# Mutants of a nanobody against a HigB family toxin

The target is a type II toxin-antitoxin system HigB family toxin from the Patescibacteria group.

Target sequence: MPKIYLNPKFHGTCKQFVRRNSARKRHVYKTLLCFRNNPSYPSLHIEKLSHSDIWTIRLDKGNRLFFFWNKTKDTAIFFFVGHHDAYKTIGKK

Starting nanobody, numbered sequentially along the chain: QLQLVESGGGLVQAGGSMRLSCAASRNIRNYVVGWHRQAPGKQRELVAKIWLGFTDYADSVKGRFTISRDNTKNTVYLQMNSLKVEDTAVYYCAADERGFTFSYWGQGTQVTVSS

This is the structural model for those sequences.
Amino acid sequence: MPKIYLNPKFHGTCKQFVRRNSARKRHVYKTLLCFRNNPSYPSLHIEKLSHSDIWTIRLDKGNRLFFFWNKTKDTAIFFFVGHHDAYKTIGKK
Amino acid sequence: QLQLVESGGGLVQAGGSMRLSCAASRNIRNYVVGWHRQAPGKQRELVAKIWLGFTDYADSVKGRFTISRDNTKNTVYLQMNSLKVEDTAVYYCAADERGFTFSYWGQGTQVTVSS
């Protein structure tokens, strides 16, 4: 099972993504727990972004969780949640 | 083995407040931690749980109880406000790495709410 670390940037974007929507909060929680227990679960649709060390997990058609692995690859470091197009500029920096 | 030790229980009047603590023997940052309670003659029920800052509560305690975690002390708290006689129970801290069931349990702390 991978370890999960939610960095400060993730907490900020998660707060904005969830706002006061309890269904979104529950969906993020269940997706992260699913990833922790079995990262090979097919519905996660884990993908590596081209030309980067950034990975994505599918929340729904429009939205993703974004992470990278630490150096030992035992910890997934989550730093953003939101629309999949939001990373074309951030991921290239 | 992970060890959990509850503290902070006791006698309190209805309408009062109490804070329970659950100290863990090692880092539980990635564990699901829950507070459960069992009243005399009743089945044990989950009251609140926390994982990575995500919280969830039983309907009977929403708005009155708050679960929180101190990242620096391996400790989880249950702040109980507006206590009712029906909150009288033994309160147990429990933890699990996977979050489907609870594998580690404390010995419990008694909370008694008098009218």

Nothing here was measured; structures and binding outcomes alike are computational predictions.

## 1. R98N

The binder's Arg98, in CDR3, lies against target Met1 and hydrogen-bonds to Asn37 through both backbone and side chain. Evaluated against the starting design, our first parent, R98N is predicted to hurt binding badly. The mutant has no reliable pose; asparagine may be too short to reproduce arginine's contacts.

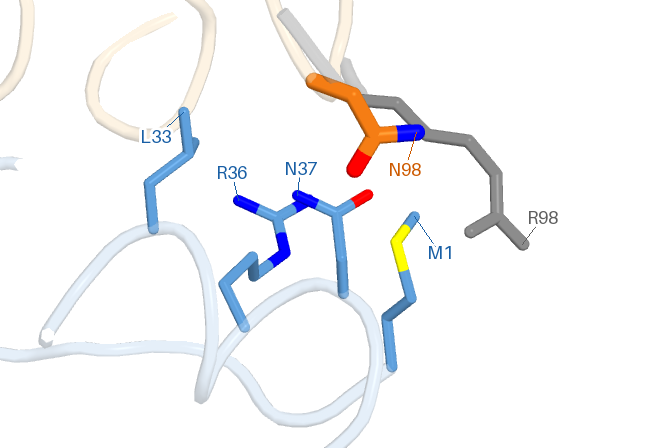
R98N laid onto the parent's pose, with the old side chain gray, the new one orange and target Met1, Leu33, Arg36 and Asn37 blue. Here and below, any dashes link polar atoms that lie close in one sampled model; the description keeps to bonds found in a majority of the models.

## 2. V32M+R98M

Val32 in CDR1 only grazes target Tyr29, while the binder's Arg98 engages Met1 and Asn37. Compared with the parent, V32M+R98M produces much looser predicted binding. No dependable pose emerges. Methionine is long but lacks arginine's charge and hydrogen-bond donors, a plausible cost that cannot be separated from the change at 32.

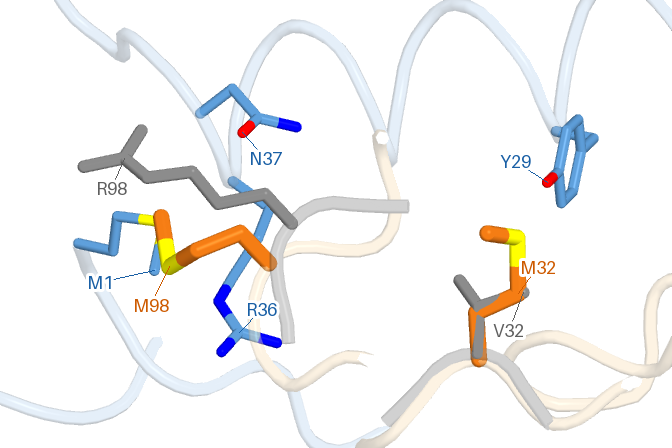
V32M+R98M laid onto the parent's pose, with target Met1, Tyr29, Arg36 and Asn37.

## 3. F54I

Phe54 in CDR2 rests on a target helix, touching Lys25, Val28, Tyr29 and Leu32. With F54I, the nanobody is predicted to bind far more loosely. Its placement is uncertain, but hydrophobicity alone seems insufficient: a smaller, branched side chain probably cannot cover the surface that the ring does.

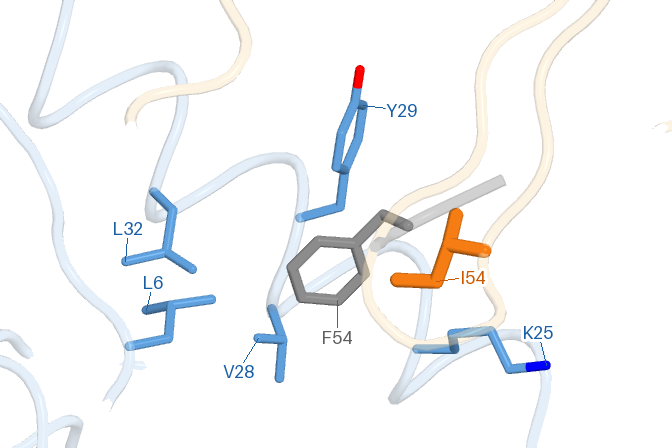
F54I with target Leu6, Lys25, Val28, Tyr29 and Leu32.

## 4. R29F

Arg29 in CDR1 leans on target Tyr5. For predicted binding, R29F is roughly neutral, and the parent stays. Phenylalanine meets the same tyrosine, which suggests that this contact has no particular need for a positive charge.

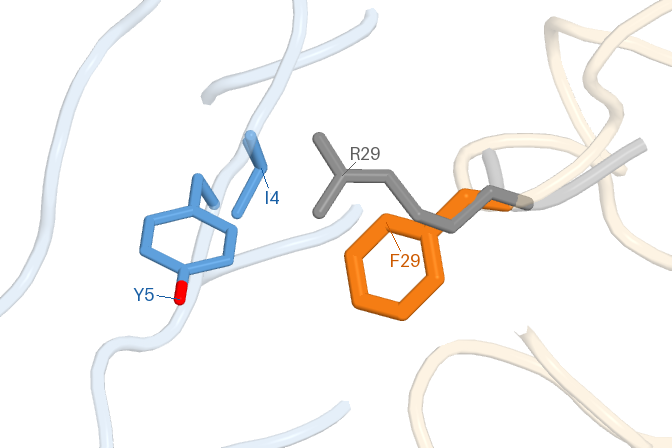
R29F beside target Ile4 and Tyr5.

## 5. R98V

This mutation replaces the CDR3 arginine that touches target Met1 and Asn37. When R98V is introduced into the parent, predicted binding declines. The new contacts cannot be read with confidence, though valine presumably lacks the reach and polarity to stand in for arginine.

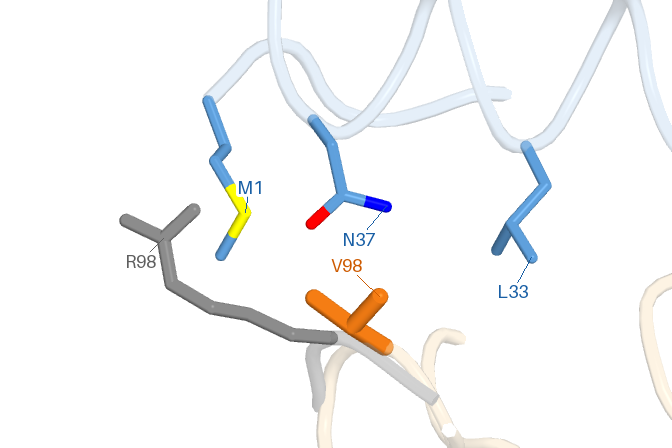
R98V laid onto the parent's pose, near target Met1, Leu33 and Asn37.

## 6. G53I

Gly53 in CDR2 has no side chain and no persistent contact with the target. On evaluation, G53I helps predicted binding greatly, and this mutant becomes the parent. Ile53 reaches target Leu6 on the strand and His11 and Cys14 on a helix. Burying a hydrophobic side chain on this surface probably outweighs the contact lost between binder Phe54 and target Lys25.

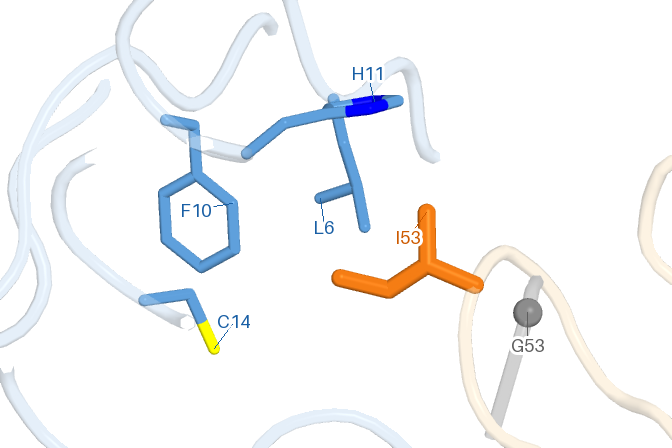
G53I with target Leu6, Phe10, His11 and Cys14.

## 7. R29S

The binder's Arg29 still lies against target Tyr5. Compared with the parent, R29S produces tighter predicted binding and is carried forward. Ser29 makes no lasting contact, so the contacts do not explain the gain. The Tyr5 interaction looks dispensable, and a small residue may simply suit the loop better than arginine or phenylalanine.

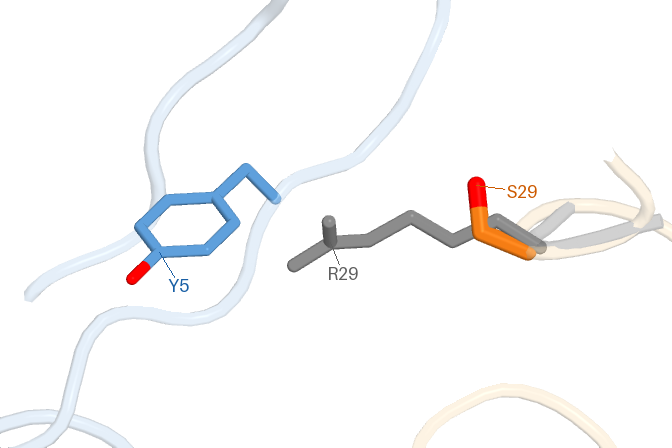
R29S beside target Tyr5.

## 8. F54M+R98Y

In this parent, Phe54 covers target Val28, Tyr29 and Leu32, and Arg98 holds target Met1 and Asn37. With F54M+R98Y, the nanobody is expected to bind much more loosely. There is no trustworthy pose to inspect. Both positions have been sensitive to single mutations, so losing either the ring or the arginine could be responsible.

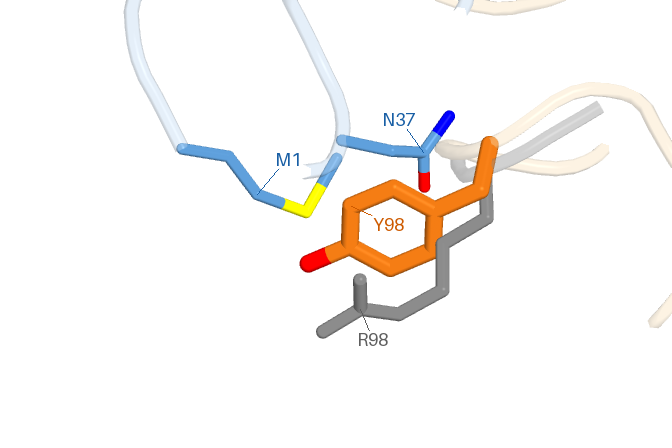
R98Y laid onto the parent's pose, with target Met1 and Asn37.

## 9. V32W+R98Y

The binder's Val32 brushes target Tyr29 and Leu33, and its Arg98 contacts Met1 and Asn37. For predicted binding, V32W+R98Y is strongly detrimental. The complex cannot be modelled reliably. Tryptophan might crowd the target helix, but removing the arginine could be enough by itself.

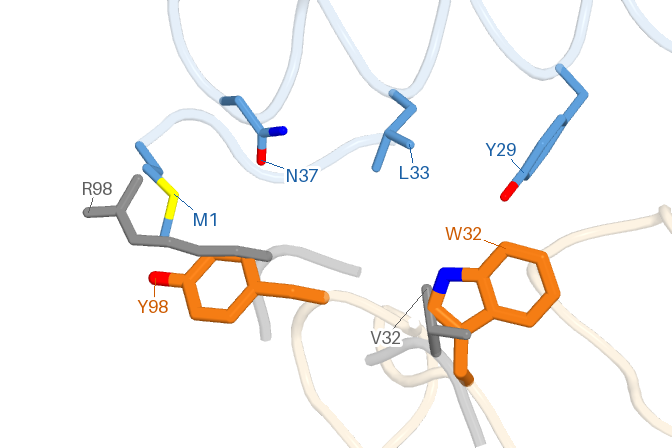
V32W+R98Y with target Met1, Tyr29, Leu33 and Asn37.

## 10. N30S+I53F

Asn30 in CDR1 touches target Lys3, Ile4 and Arg36, hydrogen-bonding to the Ile4 backbone and, through its own backbone, to Arg36. Binder Ile53 sits on target Leu6, His11 and Cys14. When N30S+I53F enters the parent, predicted binding declines sharply. No pose is convincing: serine may fall short of the strand, phenylalanine may fit poorly in isoleucine's place, or both.

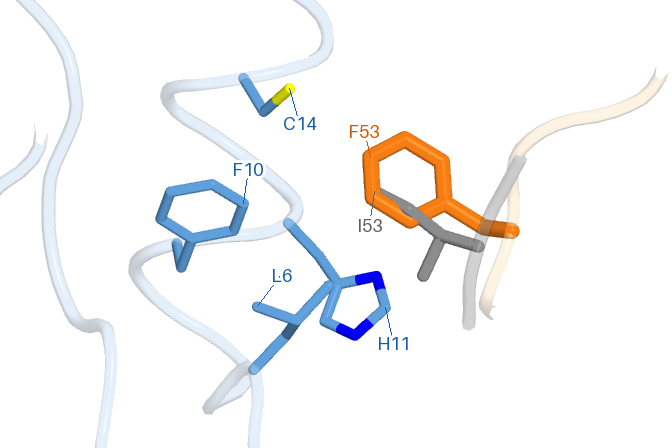
I53F with target Leu6, Phe10, His11 and Cys14.

## 11. L52V

Leu52 in CDR2 nestles against Ile4 and Leu6 of the target strand. Evaluated alone, L52V hurts predicted binding severely. The pose becomes uncertain, even with so conservative a mutation. Valine is one carbon shorter and branches nearer the backbone, so it probably cannot reach this hydrophobic pair as well.

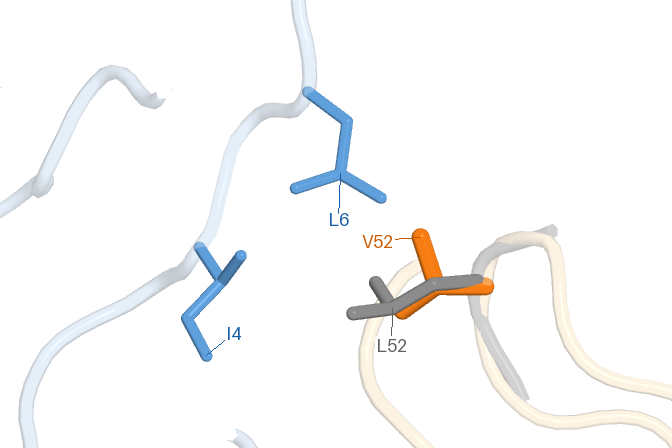
L52V laid onto the parent's pose, with target Ile4 and Leu6.

## 12. K49F+G99Y

Lys49 in CDR2 skims target Tyr29, and Gly99 in CDR3 scarcely meets target Leu33. Relative to the parent, K49F+G99Y produces far looser predicted binding. Both rings find partners: Phe49 on target Tyr29, and Tyr99 on Tyr29, Lys30 and Leu33. Binder Asp56 also gains salt bridges to target Lys25 and Arg26 and a hydrogen bond to Tyr29.

However, binder Asn30 loses target Lys3 and Ile4, including the backbone hydrogen bond. Extra contact with the helix apparently does not repay a weaker hold on the strand.

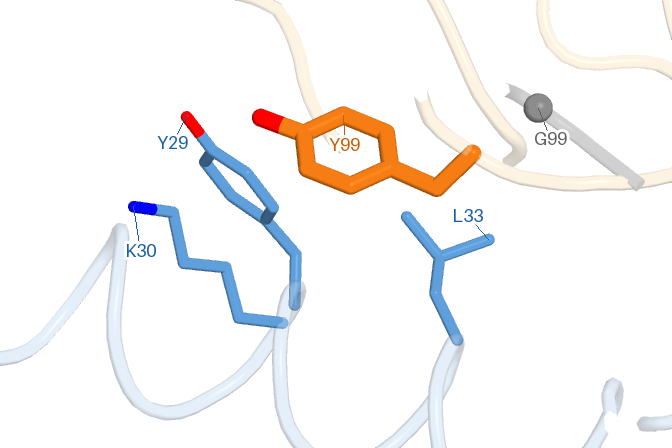
G99Y with target Tyr29, Lys30 and Leu33.

## 13. T101S

Thr101 in CDR3 makes no consistent contact with the target. With T101S, the nanobody is predicted to bind much like the parent, which is retained. Serine does not engage the target either, so the missing methyl group probably matters little.

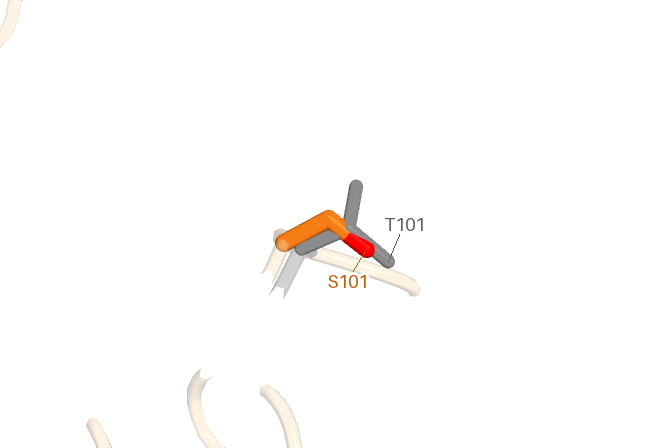
T101S, with no target residue close enough to draw.

## 14. T55V+F100E

Thr55 in CDR2 hydrogen-bonds through its backbone to target Lys25, and Phe100 in CDR3 rests on target Asn37. For predicted binding, T55V+F100E is about neutral and is not kept. Val55 preserves the backbone bond, which needs no hydroxyl. Glu100 trades the Asn37 contact for a hydrogen bond to target Tyr29, possibly an even exchange.

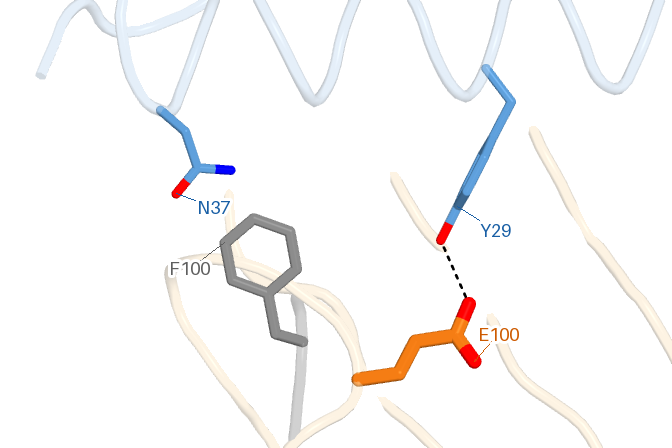
F100E with target Tyr29 and Asn37.

## 15. V32E+L52F

Binder Val32 lightly touches target Tyr29 and Leu33, while Leu52 lies on target Ile4 and Leu6. When V32E+L52F is introduced, predicted binding declines steeply. The pose shifts, with Glu32 forming a salt bridge to target Arg36 and Phe52 contacting target Leu6, His11, Cys14 and Lys15.

Binder Asn30 leaves target Lys3 and Ile4 for Tyr5 and the Leu6 backbone, and binder Trp51 picks up Leu6. This slip along the strand may be the cost, though neither mutation can be singled out.

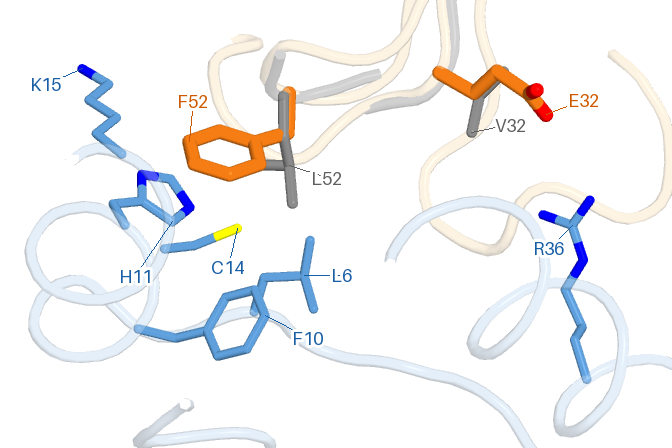
V32E+L52F with the parent laid onto the new pose, showing target Leu6, Phe10, His11, Cys14, Lys15 and Arg36.

## 16. W51F+E97A

Trp51 in CDR2 spans target Ile4, Tyr29, Leu32, Leu33 and Arg36. Glu97 in CDR3 touches target Met1 and makes a salt bridge and a backbone hydrogen bond to Arg36. On evaluation, W51F+E97A neither helps nor hurts predicted binding appreciably, so the parent stands.

Phe51 keeps the helix contacts but loses Ile4, and Ala97 keeps only the backbone bond. Binder Leu52 gains target Leu32, while Arg98 loses its side-chain hydrogen bond to target Asn37. A smaller ring seems adequate, and neither lost polar interaction looks essential, although the mutations could offset each other.

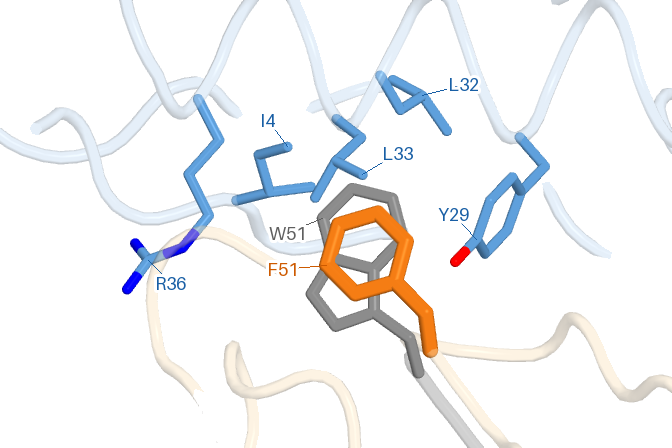
W51F with target Ile4, Tyr29, Leu32, Leu33 and Arg36.

## 17. N30Q+Y31W

Binder Asn30 contacts target Lys3, Ile4 and Arg36, whereas its CDR1 neighbour Tyr31 has no stable partner on the target. Compared with the parent, N30Q+Y31W produces tighter predicted binding, and both mutations are carried forward.

Gln30 retains asparagine's packing and hydrogen bonds, and Trp31 remains without a steady contact. Binder Phe100 gains target Leu33, while Ile53 loses target Cys14. The loops may settle a little differently, but the contacts neither explain the gain clearly nor assign it to one mutation.

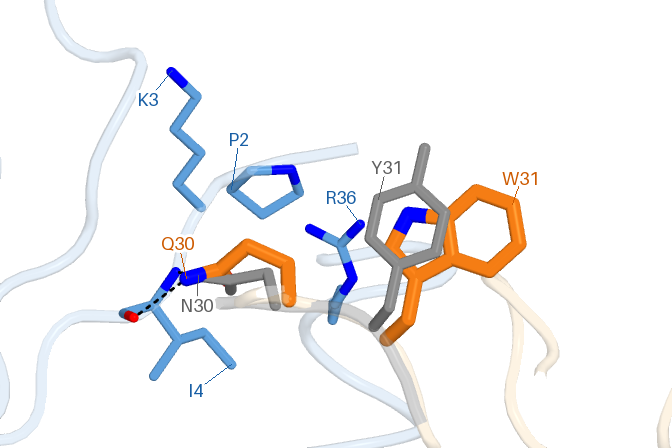
N30Q+Y31W with target Pro2, Lys3, Ile4 and Arg36.

## 18. V32I+R98K

Binder Val32 still grazes target Tyr29 and Leu33, and Arg98 engages target Met1 and Asn37. With V32I+R98K, the nanobody is predicted to bind more loosely. Ile32 packs against Leu33, and Lys98 keeps the packing and backbone bond to Asn37 but loses Met1 and the side-chain bond.

Elsewhere in the binder, Glu97 gains a backbone bond to target Arg36, Gln30 stops packing against that residue, and Phe100 loses target Leu33 and Asn37. Positive charge alone may not replace arginine, though Ile32 could share the blame.

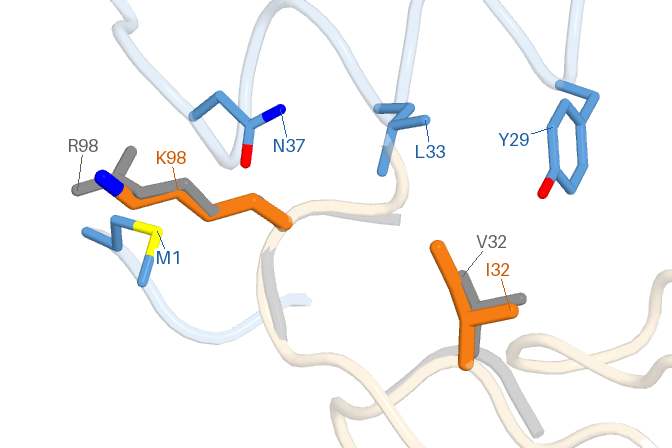
V32I+R98K with target Met1, Tyr29, Leu33 and Asn37.

## 19. R98N

In the current parent, Arg98 lies against target Met1 and Asn37 and hydrogen-bonds to the latter. For predicted binding, R98N is detrimental. Asn98 retains only the backbone bond to Asn37, and binder Gln30 loses its packing on target Arg36. This supports the idea that arginine's long side chain contributes something the backbone bond cannot.

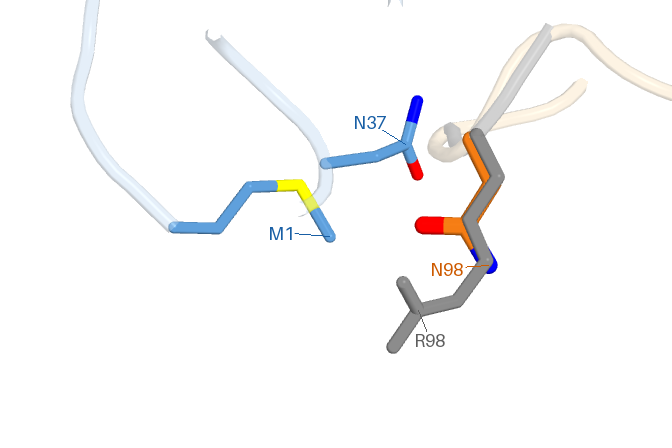
R98N with target Met1 and Asn37.

## The best design and what the target wants

The highest-ranked design is mutant 17, which carries R29S+N30Q+Y31W+G53I and is predicted, with a confident interface, to bind far better than the start.

Final sequence: QLQLVESGGGLVQAGGSMRLSCAASRNISQWVVGWHRQAPGKQRELVAKIWLIFTDYADSVKGRFTISRDNTKNTVYLQMNSLKVEDTAVYYCAADERGFTFSYWGQGTQVTVSS

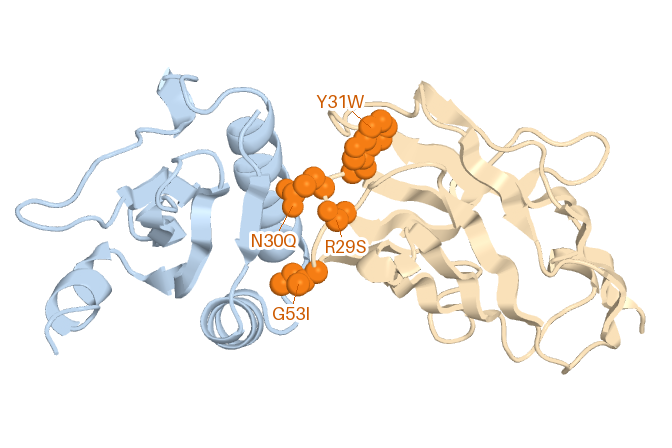
The final complex, with the target pale blue, the binder pale orange and side chains that differ from the start as orange spheres.

The predictions favor a hydrophobic CDR2 fitted to the target's strand and helices. That means an aromatic residue at binder position 51 against target Tyr29, Leu32, Leu33 and Arg36, leucine at 52 on Ile4 and Leu6, and phenylalanine at 54 on Cys14, Val28, Tyr29 and Leu32. Isoleucine at 53, on target Leu6 and His11, gives the largest predicted gain.

Around this core, they favor an amide side chain at binder position 30, bonded to the target's Ile4 backbone, and arginine at 98, reaching Met1 and Asn37. Serine is preferred at 29, while 55, 97, 100 and 101 appear to tolerate the mutations tried.

They disfavor replacing Arg98, shortening Leu52 or removing the Phe54 ring. Val32 is safest left alone, although it is only ever mutated alongside a sensitive position. Added contacts, even salt bridges, bring no predicted benefit when binder residue 30 loses its place on the target strand.